# Designing a nanobody against a HicA family toxin

The target is a type II toxin-antitoxin system HicA family toxin from Bacteroidota.

Target sequence: MSPLDGKETLKNLCGKGFKEAPNKSKDHKWIEFWHDGKLTRCRTKFSHNNQEINDYLIREMSRQINLNKKEFVAFAKCTLSQPQYVAILKEKSLV

Starting nanobody, numbered sequentially along the chain: QVQLQESGGGLVQAGGSLRLSCAASGNTSSIYIMGWYRQAPGKEREFVAAIVRSGITAYADSVKGRFTISRDNAKNTVYLQMNSLKPEDTAVYYCASTADEYWGQGTQVTVSS

Here is the predicted structure of the unmutated complex.
């Protein structure tokens, strides 16, 4: 699985309902999904330098936002939309 | 592998309706989100509607209230009912399983004023 660009992935997720959480850690920056004005439990972390997202990180980040690896890659590349992400979360009773 | 085949496109006057169909064949047990995207000339491909296997639906804001997606699980077919069509709905419509990266060949929808 090809690595994802870290900066572009962060930008794309934040354009689809994720917001950076207040940074209380120097190791990582966290982003959290908001739906209908309500904070969800779906969150993941990026390195502060927006390092490339390799296959290991794809596995960890996808699990954290409740997607499989293919869905995460599609979401990061904007071929899976925010409405589709919400539908997946509703299927799993997470929103 | 999965093959997706769209049908039902055509020419229609503004205010009219069309119903698109997408028949899935092959190893369809792995598909749980199917949907529709569209691409107008000179524009990027955009999301239109999707349906999860359970029947939960999602729509782009531009089509809410006018388009309805539905699924016949027995036929492995997804439908897009497009009502109150506008010239800006003119595009090639693609059926897709985006998470699995399967795409149909597209069907042209042309809405004349």
């Amino acid at each position: 699985m090809s690595p994802l660009d870290g900066k572009e992935t962060l930008k794309n997720l934040c354009g689809k309902g994720f917001k950076e959480a207040p940074n209380k850690s120097k190791d990582h920056k966290w982003i959290e999904f908001w739906h209908d004005g309500k904070l969800t439990r779906c969150r993941t972390k990026f390195s502060h330098n927006n390092q490339e997202i390799n296959d290991y990180l794809i596995r960890e980040m996808s699990r954290q936002i409740n997607l499989n690896k293919k869905e995460f890659v599609a979401f990061a590349k904007c071929t899976l939309s925010q409405p589709q992400y919400v539908a997946i979360l509703k299927e799993k009773s997470l929103v | 592998q999965v093959q997706l085949q769209e049908s039902g496109g055509g020419l229609v006057q503004a205010g009219g309706s069309l119903r698109l169909s997408c028949a899935a064949s092959g190893n369809t047990s792995s598909i749980y989100i199917m949907g529709w995207y569209r691409q107008a000339p000179g524009k990027e491909r955009e999301f239109v509607a999707a349906i999860v296997r359970s029947g939960i639906t999602a729509y782009a804001d531009s089509v809410k209230g006018r388009f309805t997606i539905s699924r016949d699980n027995a036929k492995n077919t997804v439908y897009l009912q497009m009502n109150s069509l506008k010239p800006e709905d003119t595009a090639v419509y693609y059926c897709a399983s985006t998470a699995d990266e399967y795409w149909g060949q597209g069907t042209q929808v042309t809405v004349s004023s």

All structures and binding changes here are computational predictions, not laboratory measurements.

## CDR1 and target Glu71

Trial 1 introduces p.Tyr32Ser into the binder's CDR1 loop, and predicted binding is essentially unchanged. Both side chains carry a hydroxyl and hydrogen-bond to target Glu71, which suggests that the aromatic ring is dispensable at this stage. The backbone of binder Ser54 also gains a hydrogen bond to target Glu91, without a net benefit. The starting sequence remains the working design, on which the next mutation is made.

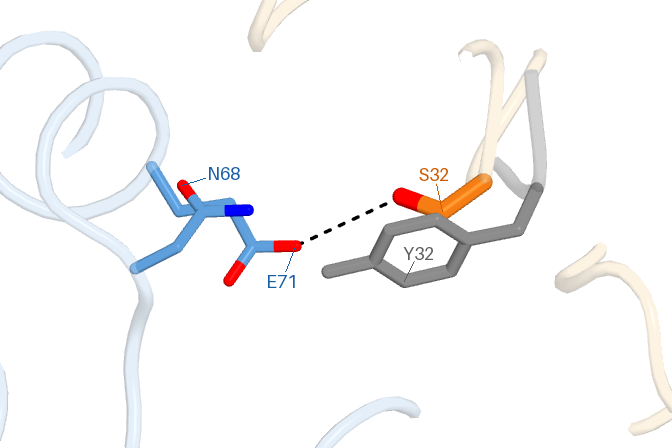
The site of p.Tyr32Ser, with the old side chain in gray, the new one in orange, and target Asn68 and Glu71 in blue. These views use one predicted model apiece and draw its polar contacts as dashes; the text counts only contacts that most of the models share.

## CDR2 and the helix it faces

In trial 2, p.Val52Asn is predicted to impair binding severely. The binder's valine rests against target Ala87 and Glu91, whereas the asparagine variant cannot be placed reliably on the target. The two side chains are similar in size, so polarity is the likely problem: an amide is costly to bury without hydrogen-bond partners. Val52 stays.

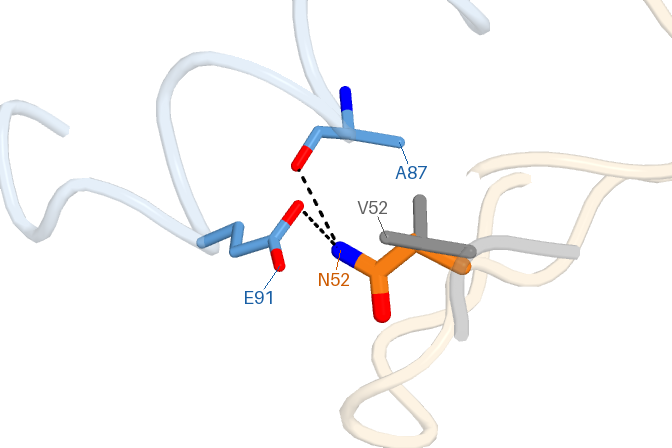
Mutation p.Val52Asn beside target Ala87 and Glu91.

Trial 3 tests p.Ile56Thr, and the predicted effect is negative. Binder Ile56 lies across target Ala87, Lys90 and Glu91; with threonine, the binding geometry becomes uncertain. A shorter, more polar side chain probably covers this stretch of helix less well, and the mutation is dropped.

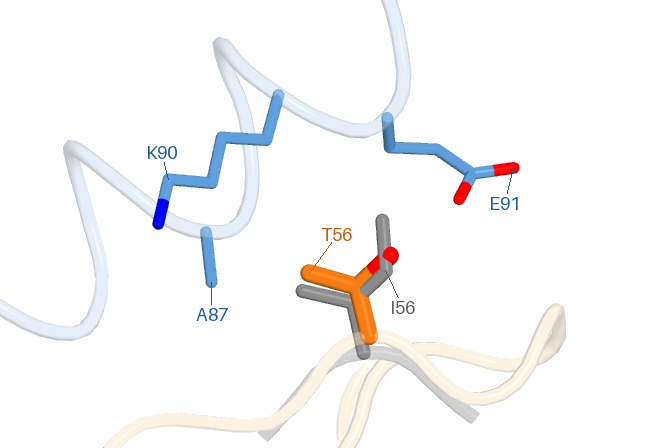
Mutation p.Ile56Thr with target Ala87, Lys90 and Glu91.

With p.Ala50Leu in trial 4, the modelled interface deteriorates sharply. Binder Ala50 sits against target Gln84, and no dependable complex emerges for the leucine variant. A plausible reading is that the space fits a methyl group but not three more carbons. The working design keeps alanine.

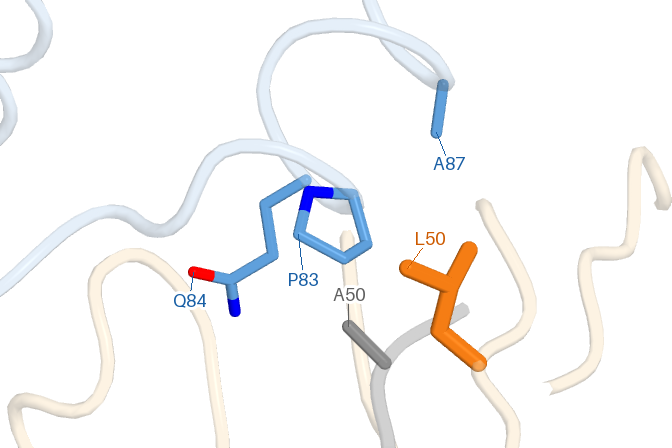
Target Pro83, Gln84 and Ala87 around p.Ala50Leu.

Trial 5, p.Ile56Lys, is computed to be highly unfavorable. Isoleucine's contacts with target Ala87, Lys90 and Glu91 give way to an arrangement too uncertain to interpret. Lysine could in principle pair with Glu91, but it would also bring a positive charge near Lys90 and replace a branched hydrocarbon with a flexible chain. Ile56 is retained.

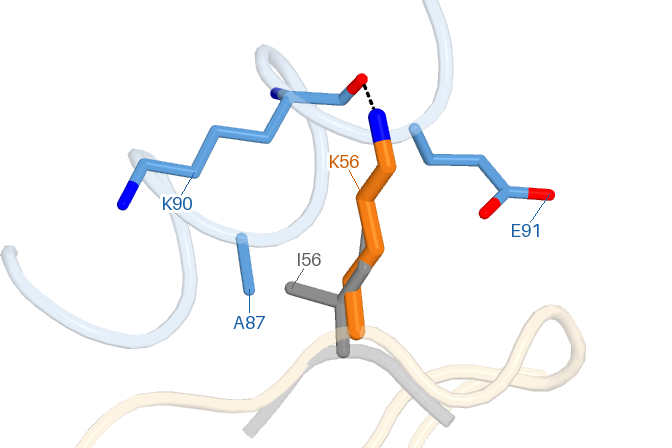
Mutation p.Ile56Lys alongside target Ala87, Lys90 and Glu91.

In trial 6, p.Val52Leu is predicted to boost binding greatly. Leucine touches the same target residues as valine, Ala87 and Glu91, so the list of partners does not explain the gain. Its longer reach may give a closer fit against the alanine methyl and the hydrocarbon stem of the glutamate, without the polarity of asparagine. Leu52 enters the working design.

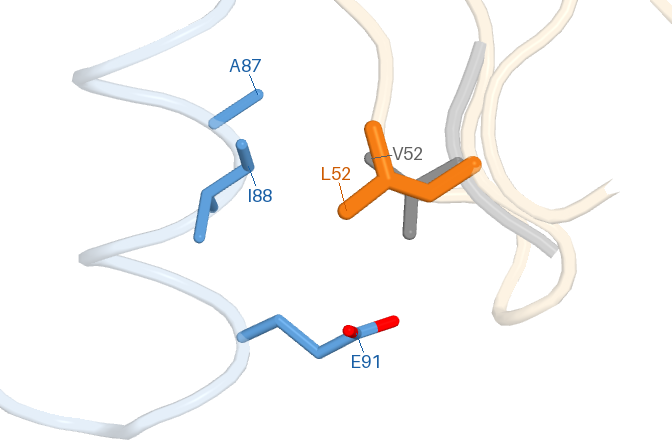
Mutation p.Val52Leu with target Ala87, Ile88 and Glu91.

Trial 7 adds p.Ile56Glu, which is predicted to diminish binding substantially. In the working design, Ile56 contacts target Ala87 and Glu91; the glutamate variant has no well-defined placement and is discarded. Repulsion from Glu91 may contribute, but threonine, lysine and glutamate all fare worse here, so the simplest inference is that this position needs a hydrophobic side chain.

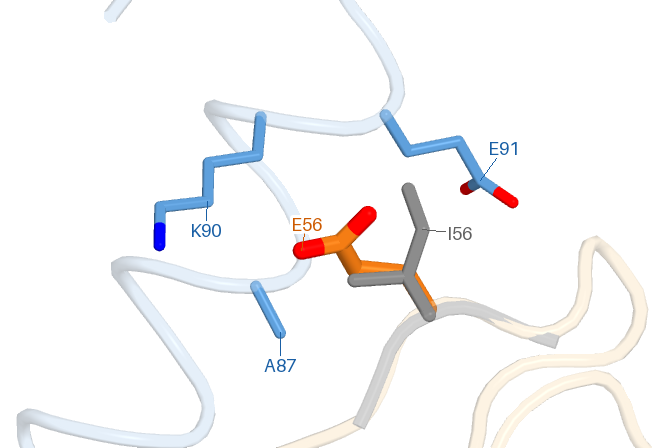
Target Ala87, Lys90 and Glu91 near p.Ile56Glu.

## CDR1 and CDR2 along target residues 83 to 91

Trial 8 makes p.Ile33Arg in CDR1, with a strongly negative predicted effect. Binder Ile33 forms a hydrophobic contact with target Ile88, while the arginine variant yields no trustworthy complex. A large charged group is probably hard to accommodate against this nonpolar spot. Isoleucine remains.

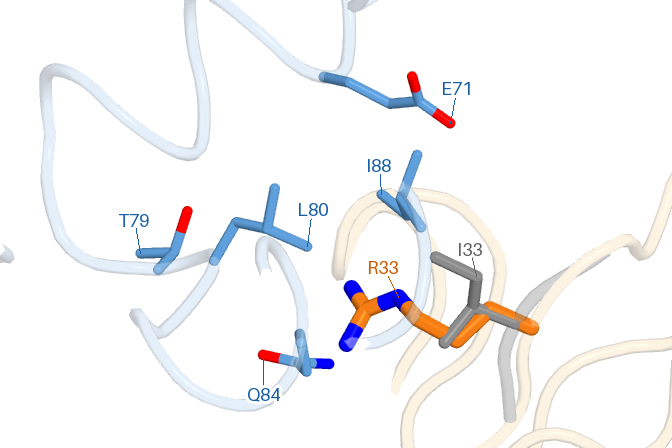
Mutation p.Ile33Arg superimposed on the earlier design's pose, with target Glu71, Thr79, Leu80, Gln84 and Ile88.

The CDR2 mutation p.Leu52Tyr, in trial 9, is computed to be very unfavorable. Leucine lies against target Ala87 and Glu91, but tyrosine's contacts cannot be assigned with confidence. Taken with valine and asparagine, this suggests a site suited to a medium aliphatic side chain, where a rigid phenol ring is too bulky or too polar. Leu52 is kept.

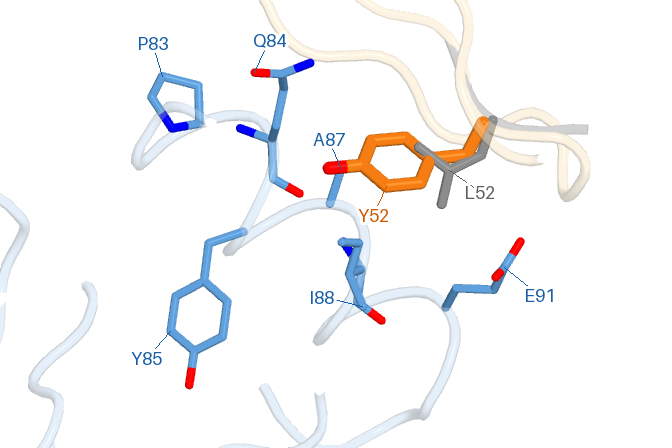
Mutation p.Leu52Tyr overlaid on the earlier design's pose, with target Pro83, Gln84, Tyr85, Ala87, Ile88 and Glu91.

In trial 10, p.Ala58Ser, also in CDR2, is predicted to impair binding heavily. The methyl of binder Ala58 meets the ring of target Pro83, and adding a hydroxyl leaves the nanobody's placement unresolved. The proline ring offers no hydrogen-bond partner, so the hydroxyl may lose its water without compensation. The working design is unchanged.

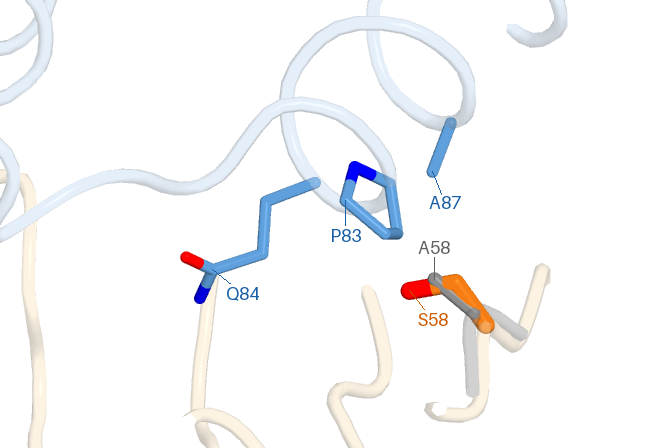
Mutation p.Ala58Ser beside target Pro83, Gln84 and Ala87.

## CDR3 and the other loops

Trial 11 brings p.Ala99Val into CDR3, and the modelled interface improves. Alanine only grazes target Lys70, Glu71 and Ala74, whereas valine settles against Lys70 and Glu71. Its two extra methyl groups appear to fill a gap beside their hydrocarbon stems, a reminder that charged residues offer nonpolar surface too. Val99 joins Leu52 in the working design.

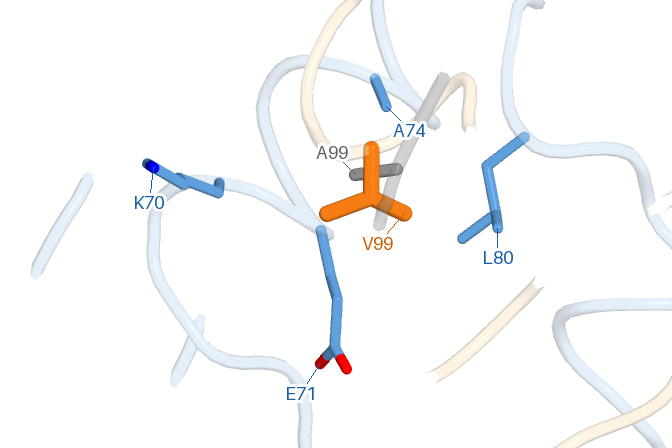
Mutation p.Ala99Val with target Lys70, Glu71, Ala74 and Leu80.

For p.Ile33Trp in trial 12, the predicted effect is strongly negative. Binder Ile33 now makes only light contact with target Leu80 and Gln84, and tryptophan, despite its size, merely brushes Gln84.

Contacts also shift in CDR3. Binder Thr98 loses its packing against target Thr79 and its hydrogen bond to that residue's backbone. Binder Asp100 trades a salt bridge with target Lys70 for a hydrogen bond to Thr79, binder Glu101 takes over the salt bridge, and binder Val99 gains packing against target Ala74. The bulky indole seems to disturb the neighboring loop at a cost that the new contacts do not repay. The mutation is not kept.

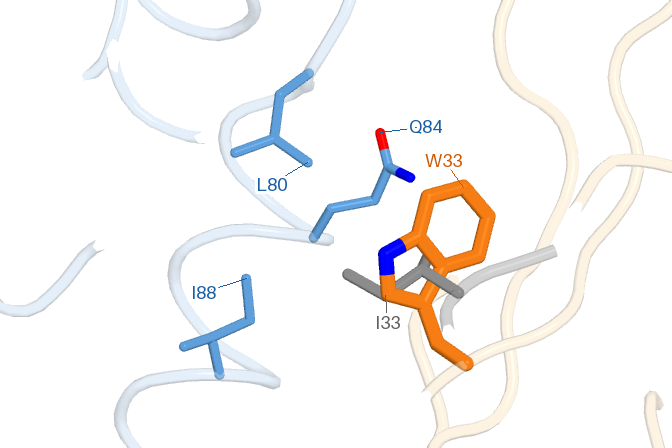
Target Leu80, Gln84 and Ile88 around p.Ile33Trp.

Trial 13 combines p.Ala58Tyr with p.Thr98Ile, and the pair is predicted to diminish binding drastically. Beforehand, binder Ala58 contacts target Pro83, while binder Thr98 lies against target Thr79 and hydrogen-bonds to its backbone. Afterward, no reliable arrangement is found. Tyrosine may crowd the proline, and isoleucine lacks threonine's hydroxyl, but their effects cannot be separated. Both are dropped.

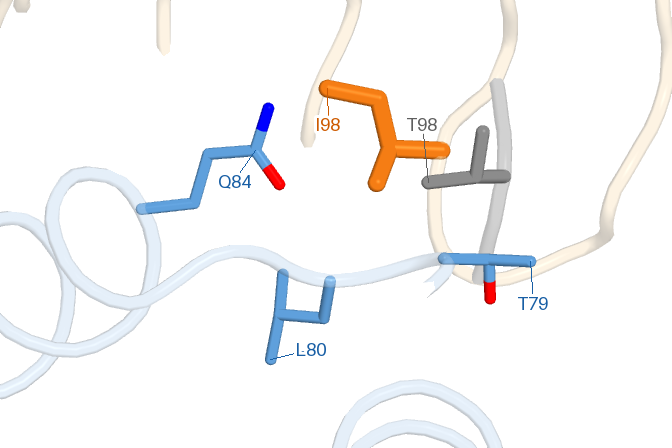
Mutation p.Thr98Ile with target Thr79, Leu80 and Gln84.

Trial 14 tests p.Ala58Ile alone, and the modelled interface deteriorates severely. Alanine's contact with target Pro83 is replaced by an ill-defined complex. Since isoleucine is nonpolar, hydrophobicity alone appears insufficient: with the serine result, this points to a need for a side chain that is both small and nonpolar. Ala58 stays.

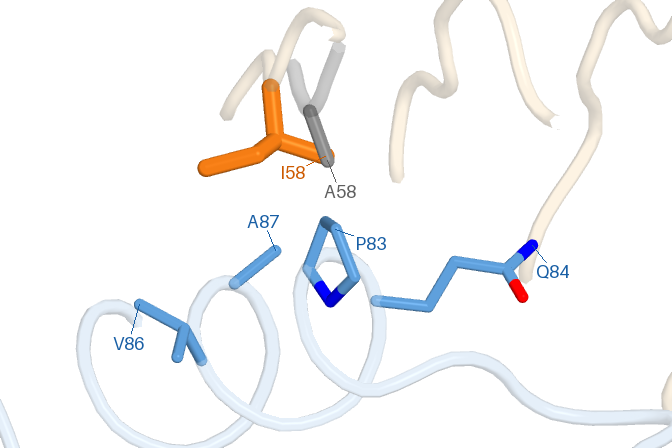
Mutation p.Ala58Ile among target Pro83, Gln84, Val86 and Ala87.

In trial 15, p.Tyr32Phe and p.Ala58Val together are computed to be highly unfavorable. Binder Tyr32 skims target Glu71 and Ile88, and phenylalanine keeps only the faint Glu71 contact. Binder Val58 reaches target Gln84 and Ala87 as well as alanine's partner, Pro83. More contacts need not mean a better fit, and crowding would agree with trial 14, although the change at position 32 may share responsibility. Neither mutation is carried forward.

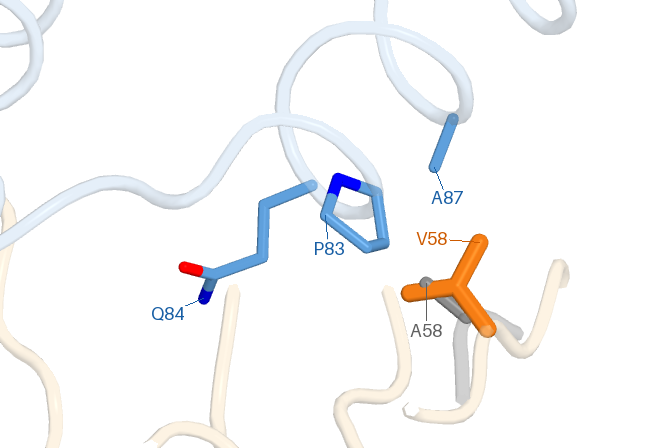
Mutation p.Ala58Val near target Pro83, Gln84 and Ala87.

Trial 16 pairs p.Ile33Met with p.Thr98Val and is predicted to improve binding. Where binder Ile33 only grazes target Leu80 and Gln84, methionine fits against both and against Ile88. Binder Val98 gives up threonine's hydrogen bond to the target Thr79 backbone and makes only slight contact with Thr79, Leu80 and Gln84. Flexible, uncharged methionine may follow this surface in a way that tryptophan and arginine cannot, but neither mutation is tested alone, so the gain belongs to the pair. Both enter the working design.

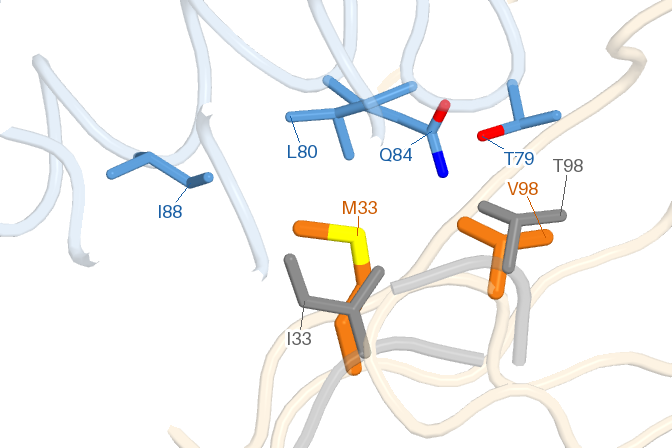
Mutations p.Ile33Met and p.Thr98Val with target Thr79, Leu80, Gln84 and Ile88.

## The whole interface

The best design carries p.Ile33Met, p.Val52Leu, p.Thr98Val and p.Ala99Val. Together they are predicted to improve binding greatly over the start, and the interface is modelled with confidence.

Final sequence: QVQLQESGGGLVQAGGSLRLSCAASGNTSSIYMMGWYRQAPGKEREFVAAILRSGITAYADSVKGRFTISRDNAKNTVYLQMNSLKPEDTAVYYCASVVDEYWGQGTQVTVSS

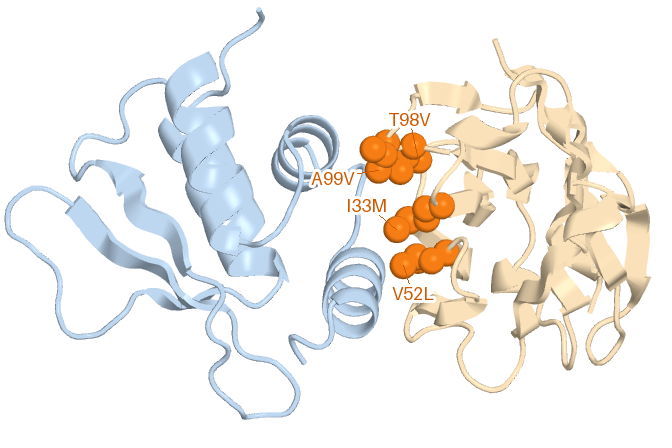
The final complex, with the target in pale blue, the binder in pale orange, and side chains that differ from the start as orange spheres.

The predictions favor a binder that covers the target's helical surface from Pro83 to Glu91 with closely sized nonpolar side chains. In CDR2, that means leucine at 52 against target Ala87 and Glu91, isoleucine at 56 against those residues and Lys90, and alanines at 50 and 58 against target Gln84 and Pro83, respectively. Valine suits position 99 beside target Lys70 and Glu71, and methionine at 33 is favored in combination with valine at 98.

Unchanged binder residues complete the modelled interface. In the framework, Phe47 lies on target Ser81, Pro83 and Gln84, and Tyr37 hydrogen-bonds to Gln84 and the Thr79 backbone, although neither is varied in these trials. Binder Tyr32 and Ser54 both hydrogen-bond to target Glu91.

The predictions argue against polar or charged replacements at 56, asparagine or tyrosine at 52, arginine or tryptophan at 33, added bulk at 50 or 58, and even a small hydroxyl at 58.